The target is a bacterial HMA domain-containing protein.

Target sequence: MTSYFEVAVENIKCGGCANSIKTKLLSNPEIHQVEVDIEAGLVKITADLAQKSSVVAALAQMGYPEVGSVEGLKSVGAKAKSFVSCAIGRMSEDKDSGDKA

Starting binder sequence: NKKDIDDLVDDIVDEIAKEIKDLIDELDKLMGKKKKKKKGLTKKDKKEFLKDVKKMIKEEIKKILLN

Co-folded model of the target and the binder:
Amino acid sequence: MTSYFEVAVENIKCGGCANSIKTKLLSNPEIHQVEVDIEAGLVKITADLAQKSSVVAALAQMGYPEVGSVEGLKSVGAKAKSFVSCAIGRMSEDKDSGDKA
Amino acid sequence: NKKDIDDLVDDIVDEIAKEIKDLIDELDKLMGKKKKKKKGLTKKDKKEFLKDVKKMIKEEIKKILLN
Repeated sequence: MTSYFEVAVENIKCGGCANSIKTKLLSNPEIHQVEVDIEAGLVKITADLAQKSSVVAALAQMGYPEVGSVEGLKSVGAKAKSFVSCAIGRMSEDKDSGDKA
Repeated sequence: NKKDIDDLVDDIVDEIAKEIKDLIDELDKLMGKKKKKKKGLTKKDKKEFLKDVKKMIKEEIKKILLN
């Protein structure tokens, strides 16, 4: 059964972050739609609810842990991972197309 | 003992950097498949990027330890 759910995460800062999140999550064929609300720090997913734990784990691996789930050195690690994910997402957009609308 | 703290920070940075290197490789691969082209980040680009990330991690850990 396909559901809609949101994950509130830390460290989303820009469109590059959104690109990386969408690319990673949509690589899983069980996930049908992904939207990222950068300002709210929300990742919005259309998939079977059983996928939620896998989505949360993937987001944490990319540096976007669920709000309140990490502190201290783990938060430092998450921030570093998010920097990497965002930067690669920005580079991919630039390389993919200068004229794609 | 400041020297011992520096060694601990370096060990933590190295462990986090291993995870980040794997993340860089994974995302570069996924982005390359999306474009249908094999051009991605070079080894040199990845090495420089990882160097900048290690510097950032070290600064953040020092902030935590000094507080």

Every structure and outcome described here is a computed prediction about the interface, and none is a laboratory measurement.

The first round makes I20Y+K34G+G40D, and in terms of binding the target, the result is predicted to be far inferior to the parent sequence. In the parent, I20 on the binder's first helix lies against target A80, K81 and V84, K34 hydrogen-bonds to target N19, and G40 sits in the loop without a steady partner. The variant cannot be placed on the target with confidence. A crowding aromatic ring, a lost hydrogen bond or an altered loop could each be responsible, and the starting sequence remains the parent.

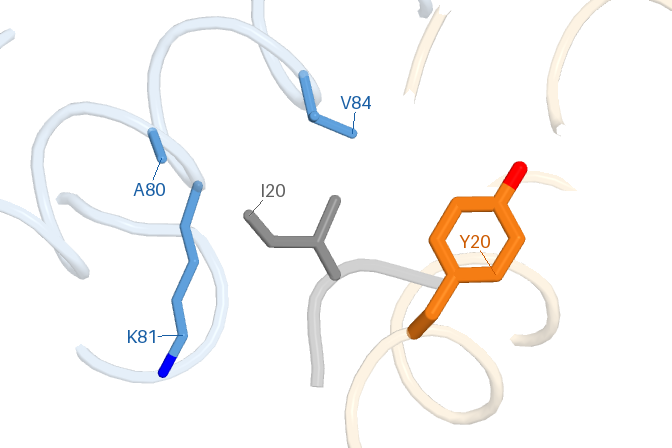
I20Y is shown beside target A80, K81 and V84 with the variant laid onto the parent's pose, the old side chain gray, the new one orange and the target's residues blue. Only one of the repeated predictions is pictured each time, with dashes for its possible hydrogen bonds; the text counts only contacts that most of the models share.

Should G32Y+F49I+V53M be made, recognition of the target is expected to improve. On the binder's second helix, F49 spans target F83, V84, A87 and I88, whereas the smaller I49 keeps V84. The longer M53 retains the contacts of V53 with F83 and V84 and also reaches A80. Position 32 has no steady partner before or after. Binder D45, D52 and I57 newly meet target M91, F83 and V76, respectively. Redistributing bulk may seat the helix better on this nonpolar face, though no single mutation can take the credit. All three are carried forward.

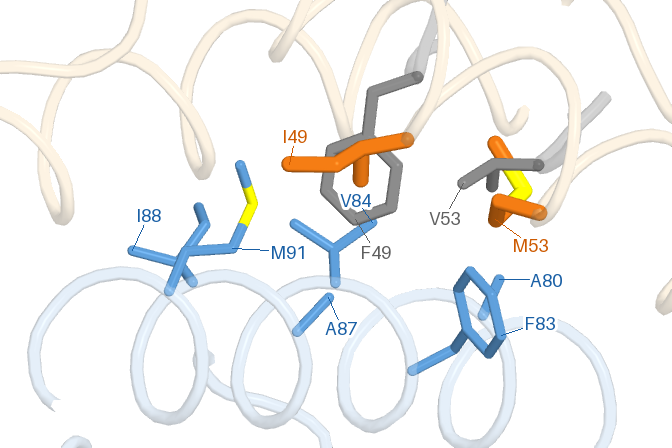
F49I and V53M are shown with target A80, F83, V84, A87, I88 and M91.

With L23H, the predicted association of the binder with the target seems to hold. L23, on the first helix, touches target M62 and K81. Histidine keeps both, adds V84, and hydrogen-bonds to S85 and the backbone of K81, while binder I20 loses V84. The new bonds may only repay the cost of taking a polar ring out of water. The parent keeps its leucine.

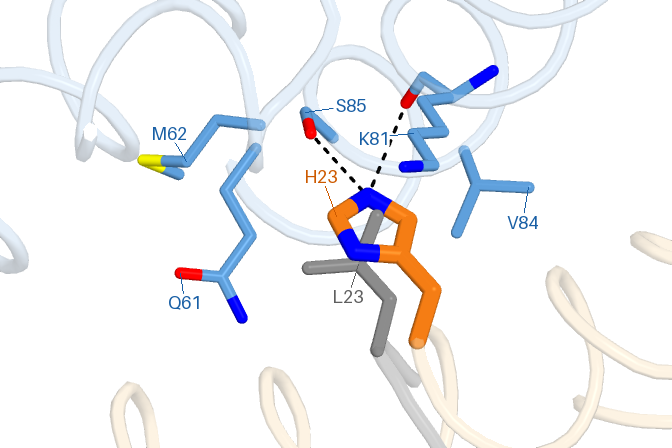
L23H is shown with target Q61, M62, K81, V84 and S85.

The next round evaluates I20T, and this binder is predicted to bind more strongly than the parent sequence. Threonine touches the same target residues as isoleucine, A80, K81 and V84. Binder L23 gains V84, while binder L41 loses I88. Threonine is branched like isoleucine but smaller, so it plausibly lets the first helix settle more comfortably against the target. I20T joins the parent sequence.

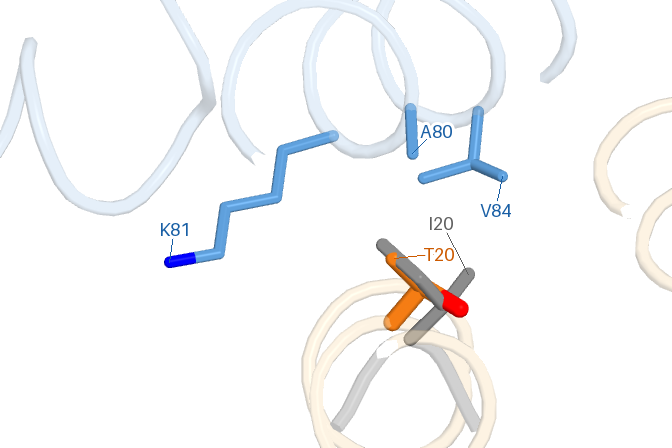
I20T is shown with target A80, K81 and V84.

In terms of predicted binding, L41Q+D45S+E60K makes the binder far inferior to the parent sequence. In the parent, loop residue L41 and second-helix D45 both touch target M91, and E60 rests against target V76 while forming a salt bridge with K79. No reliable binding arrangement emerges for the variant. Lysine at 60 would replace attraction to K79 with repulsion, and glutamine at 41 would offer M91 a less hydrophobic partner. Their effects cannot be separated, and none of the three mutations is kept.

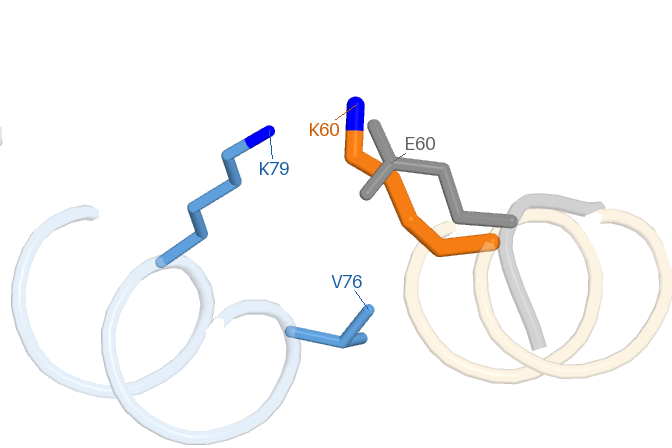
E60K is shown near target V76 and K79, with the variant laid onto the parent's pose.

Should G40M be made, the modelled recognition of the target will improve. Neither glycine nor methionine at this loop position makes steady contact with the target, so the effect appears indirect. Binder L30 gains target T23, and binder K34 trades a hydrogen bond to T23 for side-chain contact with T23 and S27. Binder D45 and I49 lose target M91 and A87, respectively. Replacing a flexible glycine may restrict the loop usefully, but the contacts do not establish a cause. G40M is carried forward.

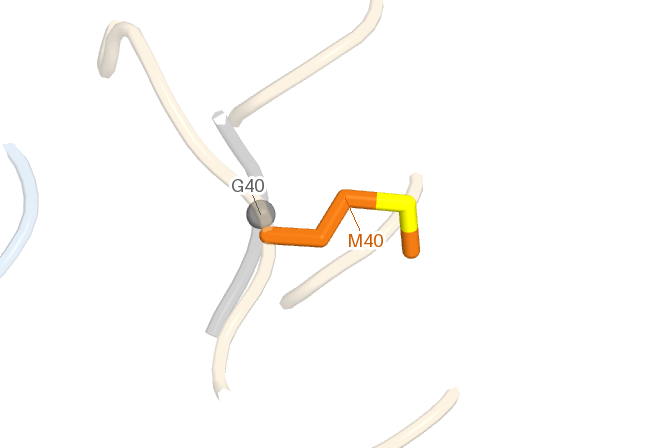
G40M is shown alone, with no target residue close enough to be drawn.

With K37E+K39N+M53L, the predicted association seems to deteriorate sharply. In the binder's loop, K37 touches target S92 and E37 does not, while position 39 has no steady partner in either form. L53 preserves the contacts of M53 with target A80, F83 and V84. Binder M40 and L41 gain contacts among target I88, M91 and S92, but L30 loses target T23, and K34 loses both T23 and S27. The loop's reduced positive charge may shift this end of the binder, although the branched leucine could also contribute. The parent stands.

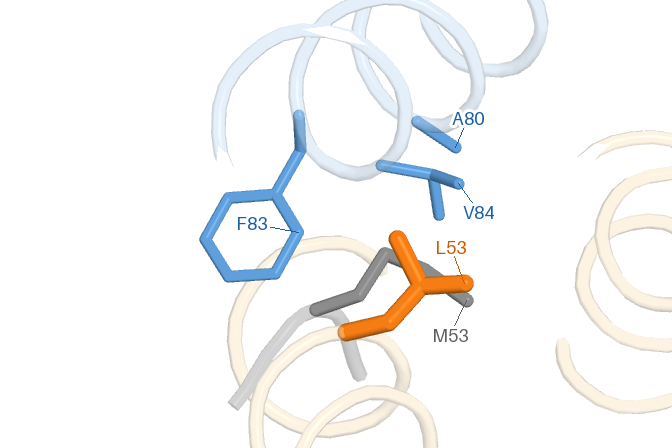
M53L is shown with target A80, F83 and V84.

Evaluated next is T20I, which is predicted to bind far more weakly than the parent sequence. Threonine touches target A80, K81 and V84, but the restored isoleucine keeps only A80. Binder I49 also loses target V84 and M91, and a new salt bridge from binder E19 to target K81 evidently does not compensate. That a larger side chain touches less of the target suggests it props the surfaces apart. T20 stays.

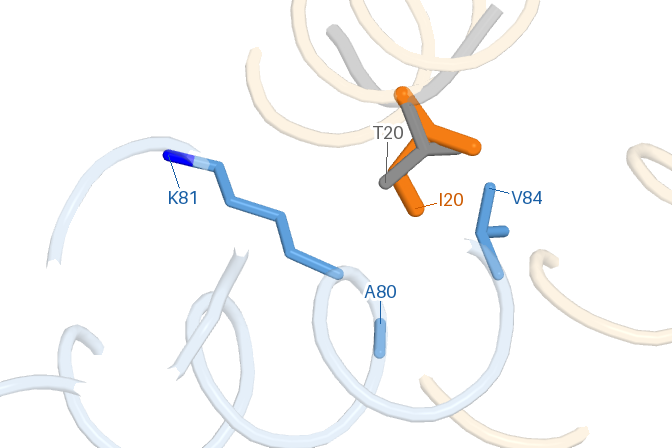
T20I is shown with target A80, K81 and V84.

As a binder of the target, the T20F variant is presumably far inferior to the parent sequence, by prediction. Where threonine fits against target A80, K81 and V84, phenylalanine leaves the model without a dependable pose. Together with the results for isoleucine and the tyrosine-containing variant, this suggests a site with little room, where added hydrophobic bulk is a liability. The mutation is dropped.

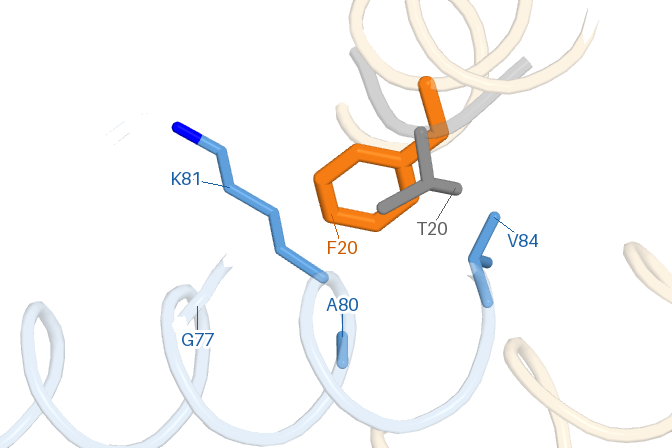
T20F is shown with target G77, A80, K81 and V84.

Should K37R be made, recognition of the target is expected to continue essentially unaltered. Arginine preserves the loop's charge and its contact with target S92, and adds a hydrogen bond to that serine. Binder K36 also reaches S92. A hydrogen bond at the edge of an interface competes with water, which may explain why it brings so little. The parent retains K37.

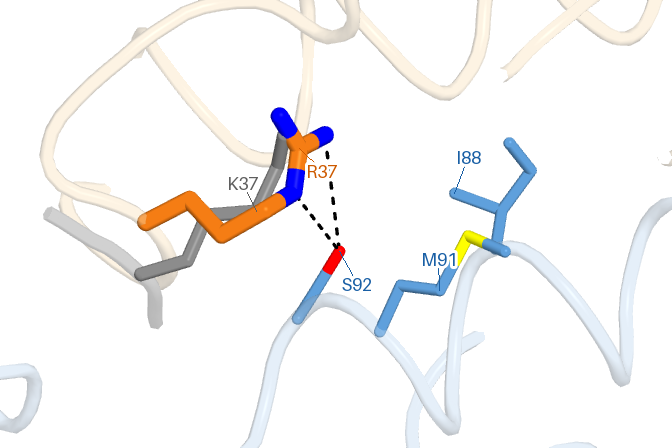
K37R is shown with target I88, M91 and S92.

With I61L, the modelled association seems to hold. I61, late in the second helix, touches target L73 and V76, whereas leucine keeps only V76. Binder I64 also loses L73 and binder I16 loses target G77, while binder K36 gains a hydrogen bond to target T23. This end of the interface appears to tolerate some rearrangement of aliphatic side chains. The parent is unchanged.

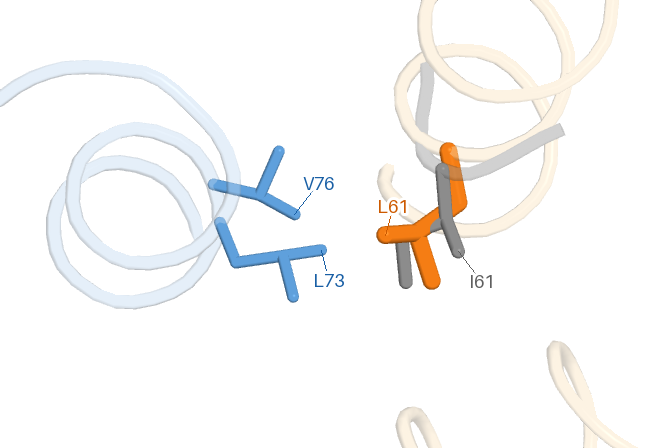
I61L is shown with target L73 and V76.

The following round evaluates K37L+D52M+M53T, predicted to bind about as strongly as the parent sequence. L37 keeps target S92 and adds M91, and M52 touches target F83 as the aspartate does. T53 holds A80 but gives up F83 and V84. Binder M56 gains target K79 and A80, and binder L41 gains I88, while binder I49 loses V84. New nonpolar contacts may offset the shorter side chain at 53. Neither K37 nor M53 appears indispensable in this combination, which is not adopted.

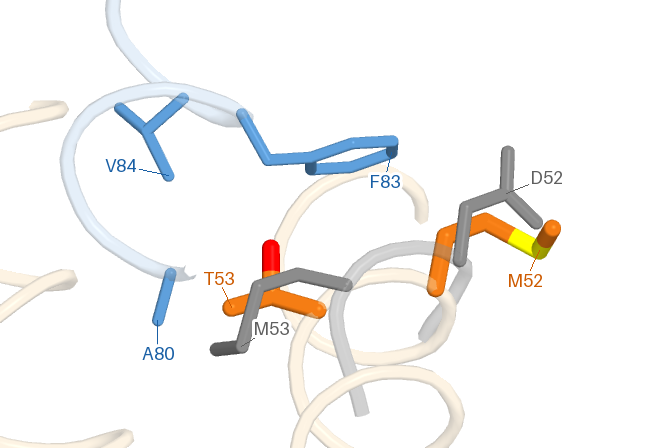
M53T and D52M are shown with target A80, F83 and V84.

In terms of predicted binding, I64L leaves the binder on par with the parent sequence. Near the end of the second helix, both isomers touch target G72 and L73, and no other contact changes. The site seems to accept an aliphatic group with little regard for where it branches. I64 is retained.

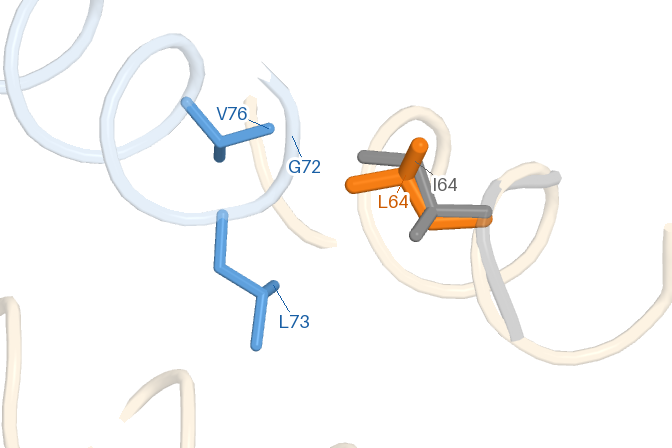
I64L is shown with target G72, L73 and V76.

Should L30R be made, recognition of the target is expected to deteriorate greatly. L30, late in the first helix, rests against target T23 and K24. Arginine keeps both and hydrogen-bonds to target S27, but it brings a positive charge close to that of K24, and binder K36 loses T23. Repulsion probably outweighs the new bond, whereas leucine can lie along the lysine's hydrocarbon stem at no electrostatic cost. The parent keeps L30.

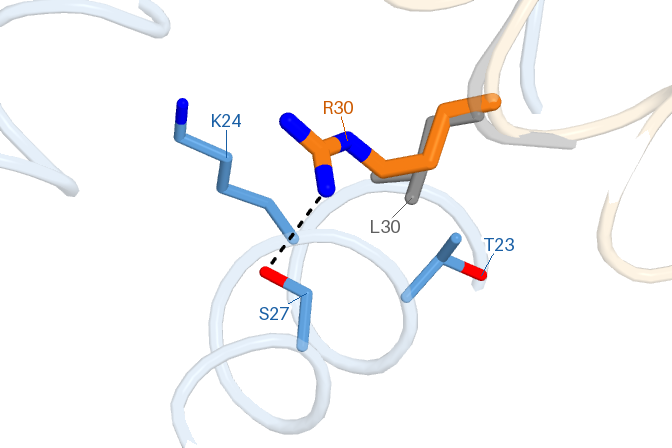
L30R is shown with target T23, K24 and S27.

With L23M, the predicted association seems to deteriorate. Methionine touches target M62, K81 and V84 just as leucine does, and binder L30 gains target S27. These contacts do not explain the decline, though a more flexible chain may fill the site less snugly or cost more to immobilize. The mutation is not kept.

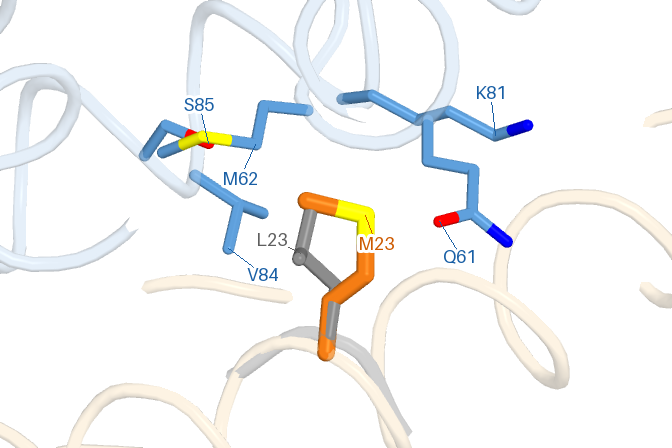
L23M is shown with target Q61, M62, K81, V84 and S85.

Evaluated in turn, L23F is predicted to bind more weakly than the parent sequence. The ring keeps target M62, K81 and V84, but binder T20 loses A80 and K81, and binder E26 loses its salt bridge to target K24. Binder L41 and M56 gain target I88 and K79, respectively. Phenylalanine may displace the first helix in a way that the smaller histidine ring, with its hydrogen bonds, avoids. L23 stays.

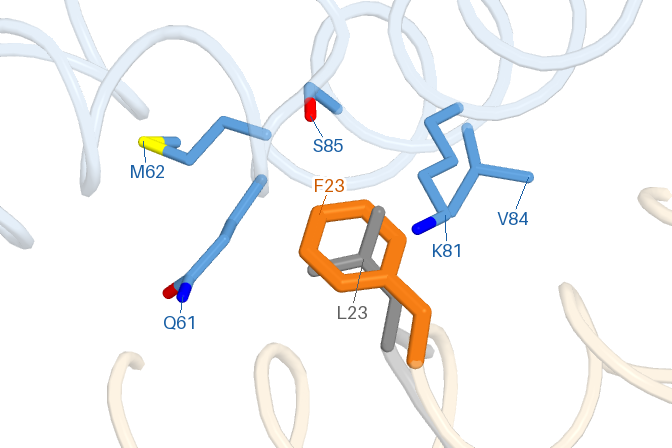
L23F is shown with target Q61, M62, K81, V84 and S85.

In terms of binding the target, L23K is predicted to make the binder far inferior to the parent sequence. Leucine nestles among target M62, K81 and V84, but with lysine no trustworthy placement is found. Since histidine is tolerated, polarity alone is an unlikely cause. A full positive charge in a largely nonpolar site beside K81 is more plausible. The parent is unchanged.

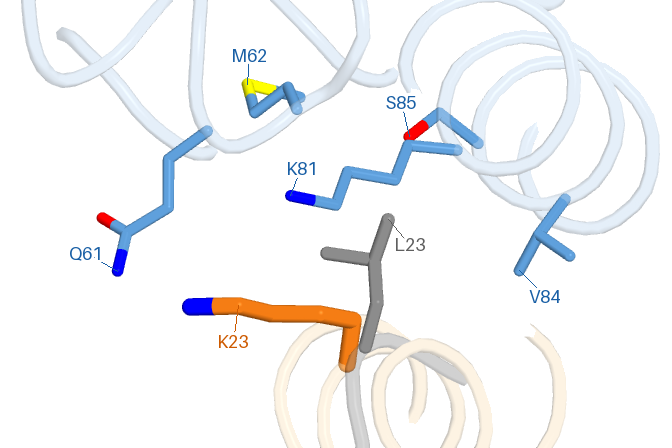
L23K is shown with target Q61, M62, K81, V84 and S85.

Should I24N be made, the modelled recognition of the target will deteriorate greatly. I24, on the first helix, covers target V84 and I88, whereas asparagine keeps only I88. Binder L23 also loses V84 and binder K36 loses target T23, although binder I49 gains target A87. An amide probably makes a poor partner for these purely hydrocarbon side chains. The mutation is not adopted.

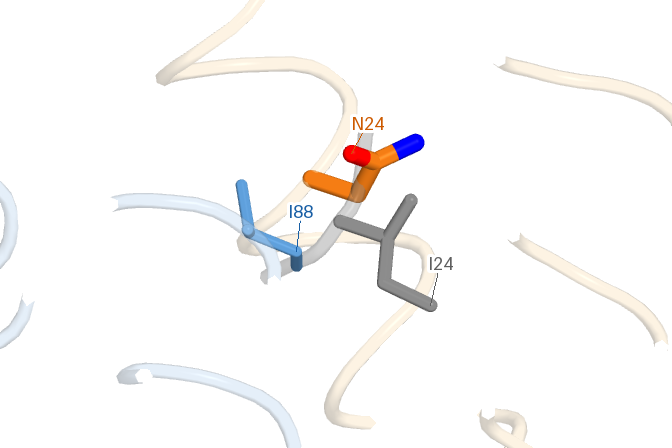
I24N is shown beside target I88, with the parent laid onto the variant's pose.

The best design overall is the parent sequence established in the sixth round, carrying I20T+G32Y+G40M+F49I+V53M. Its interface is modelled with confidence, and it is predicted to bind far better than the starting design.

Final binder sequence: NKKDIDDLVDDIVDEIAKETKDLIDELDKLMYKKKKKKKMLTKKDKKEILKDMKKMIKEEIKKILLN

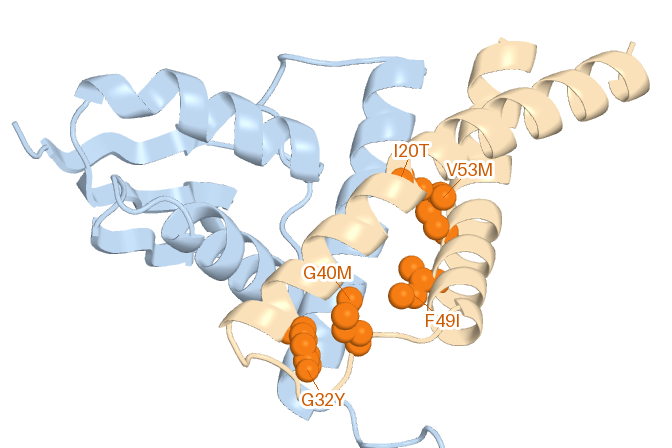
The final complex is shown with the target in pale blue, the binder in pale orange and the side chains that differ from the start as orange spheres.

The predictions favor a binder whose two helices cover the target's largely nonpolar helical face from L73 to M91, centered on A80, F83, V84 and I88. On the first helix, they favor a small threonine at position 20, leucine at 23 with histidine as an alternative, and hydrophobic isoleucine at 24. Binder L27 and M31 extend this surface, untested by mutation. Beside target K24, the preferred design has uncharged L30 and the salt-bridging E26.

On the second helix, I49 and M53 are favored as part of a combination with Y32, and either isoleucine or leucine serves at 61 and 64. E60, paired with target K79, is worth keeping, although its role is not isolated. In the loop, methionine is preferred to glycine at 40 despite making no steady contact. The predictions disfavor bulk at 20, methionine or phenylalanine at 23, a polar amide at 24, and positive charge at 23 or 30, next to the target's lysines. In these models, good fit and compatible charge count for more than added hydrogen bonds.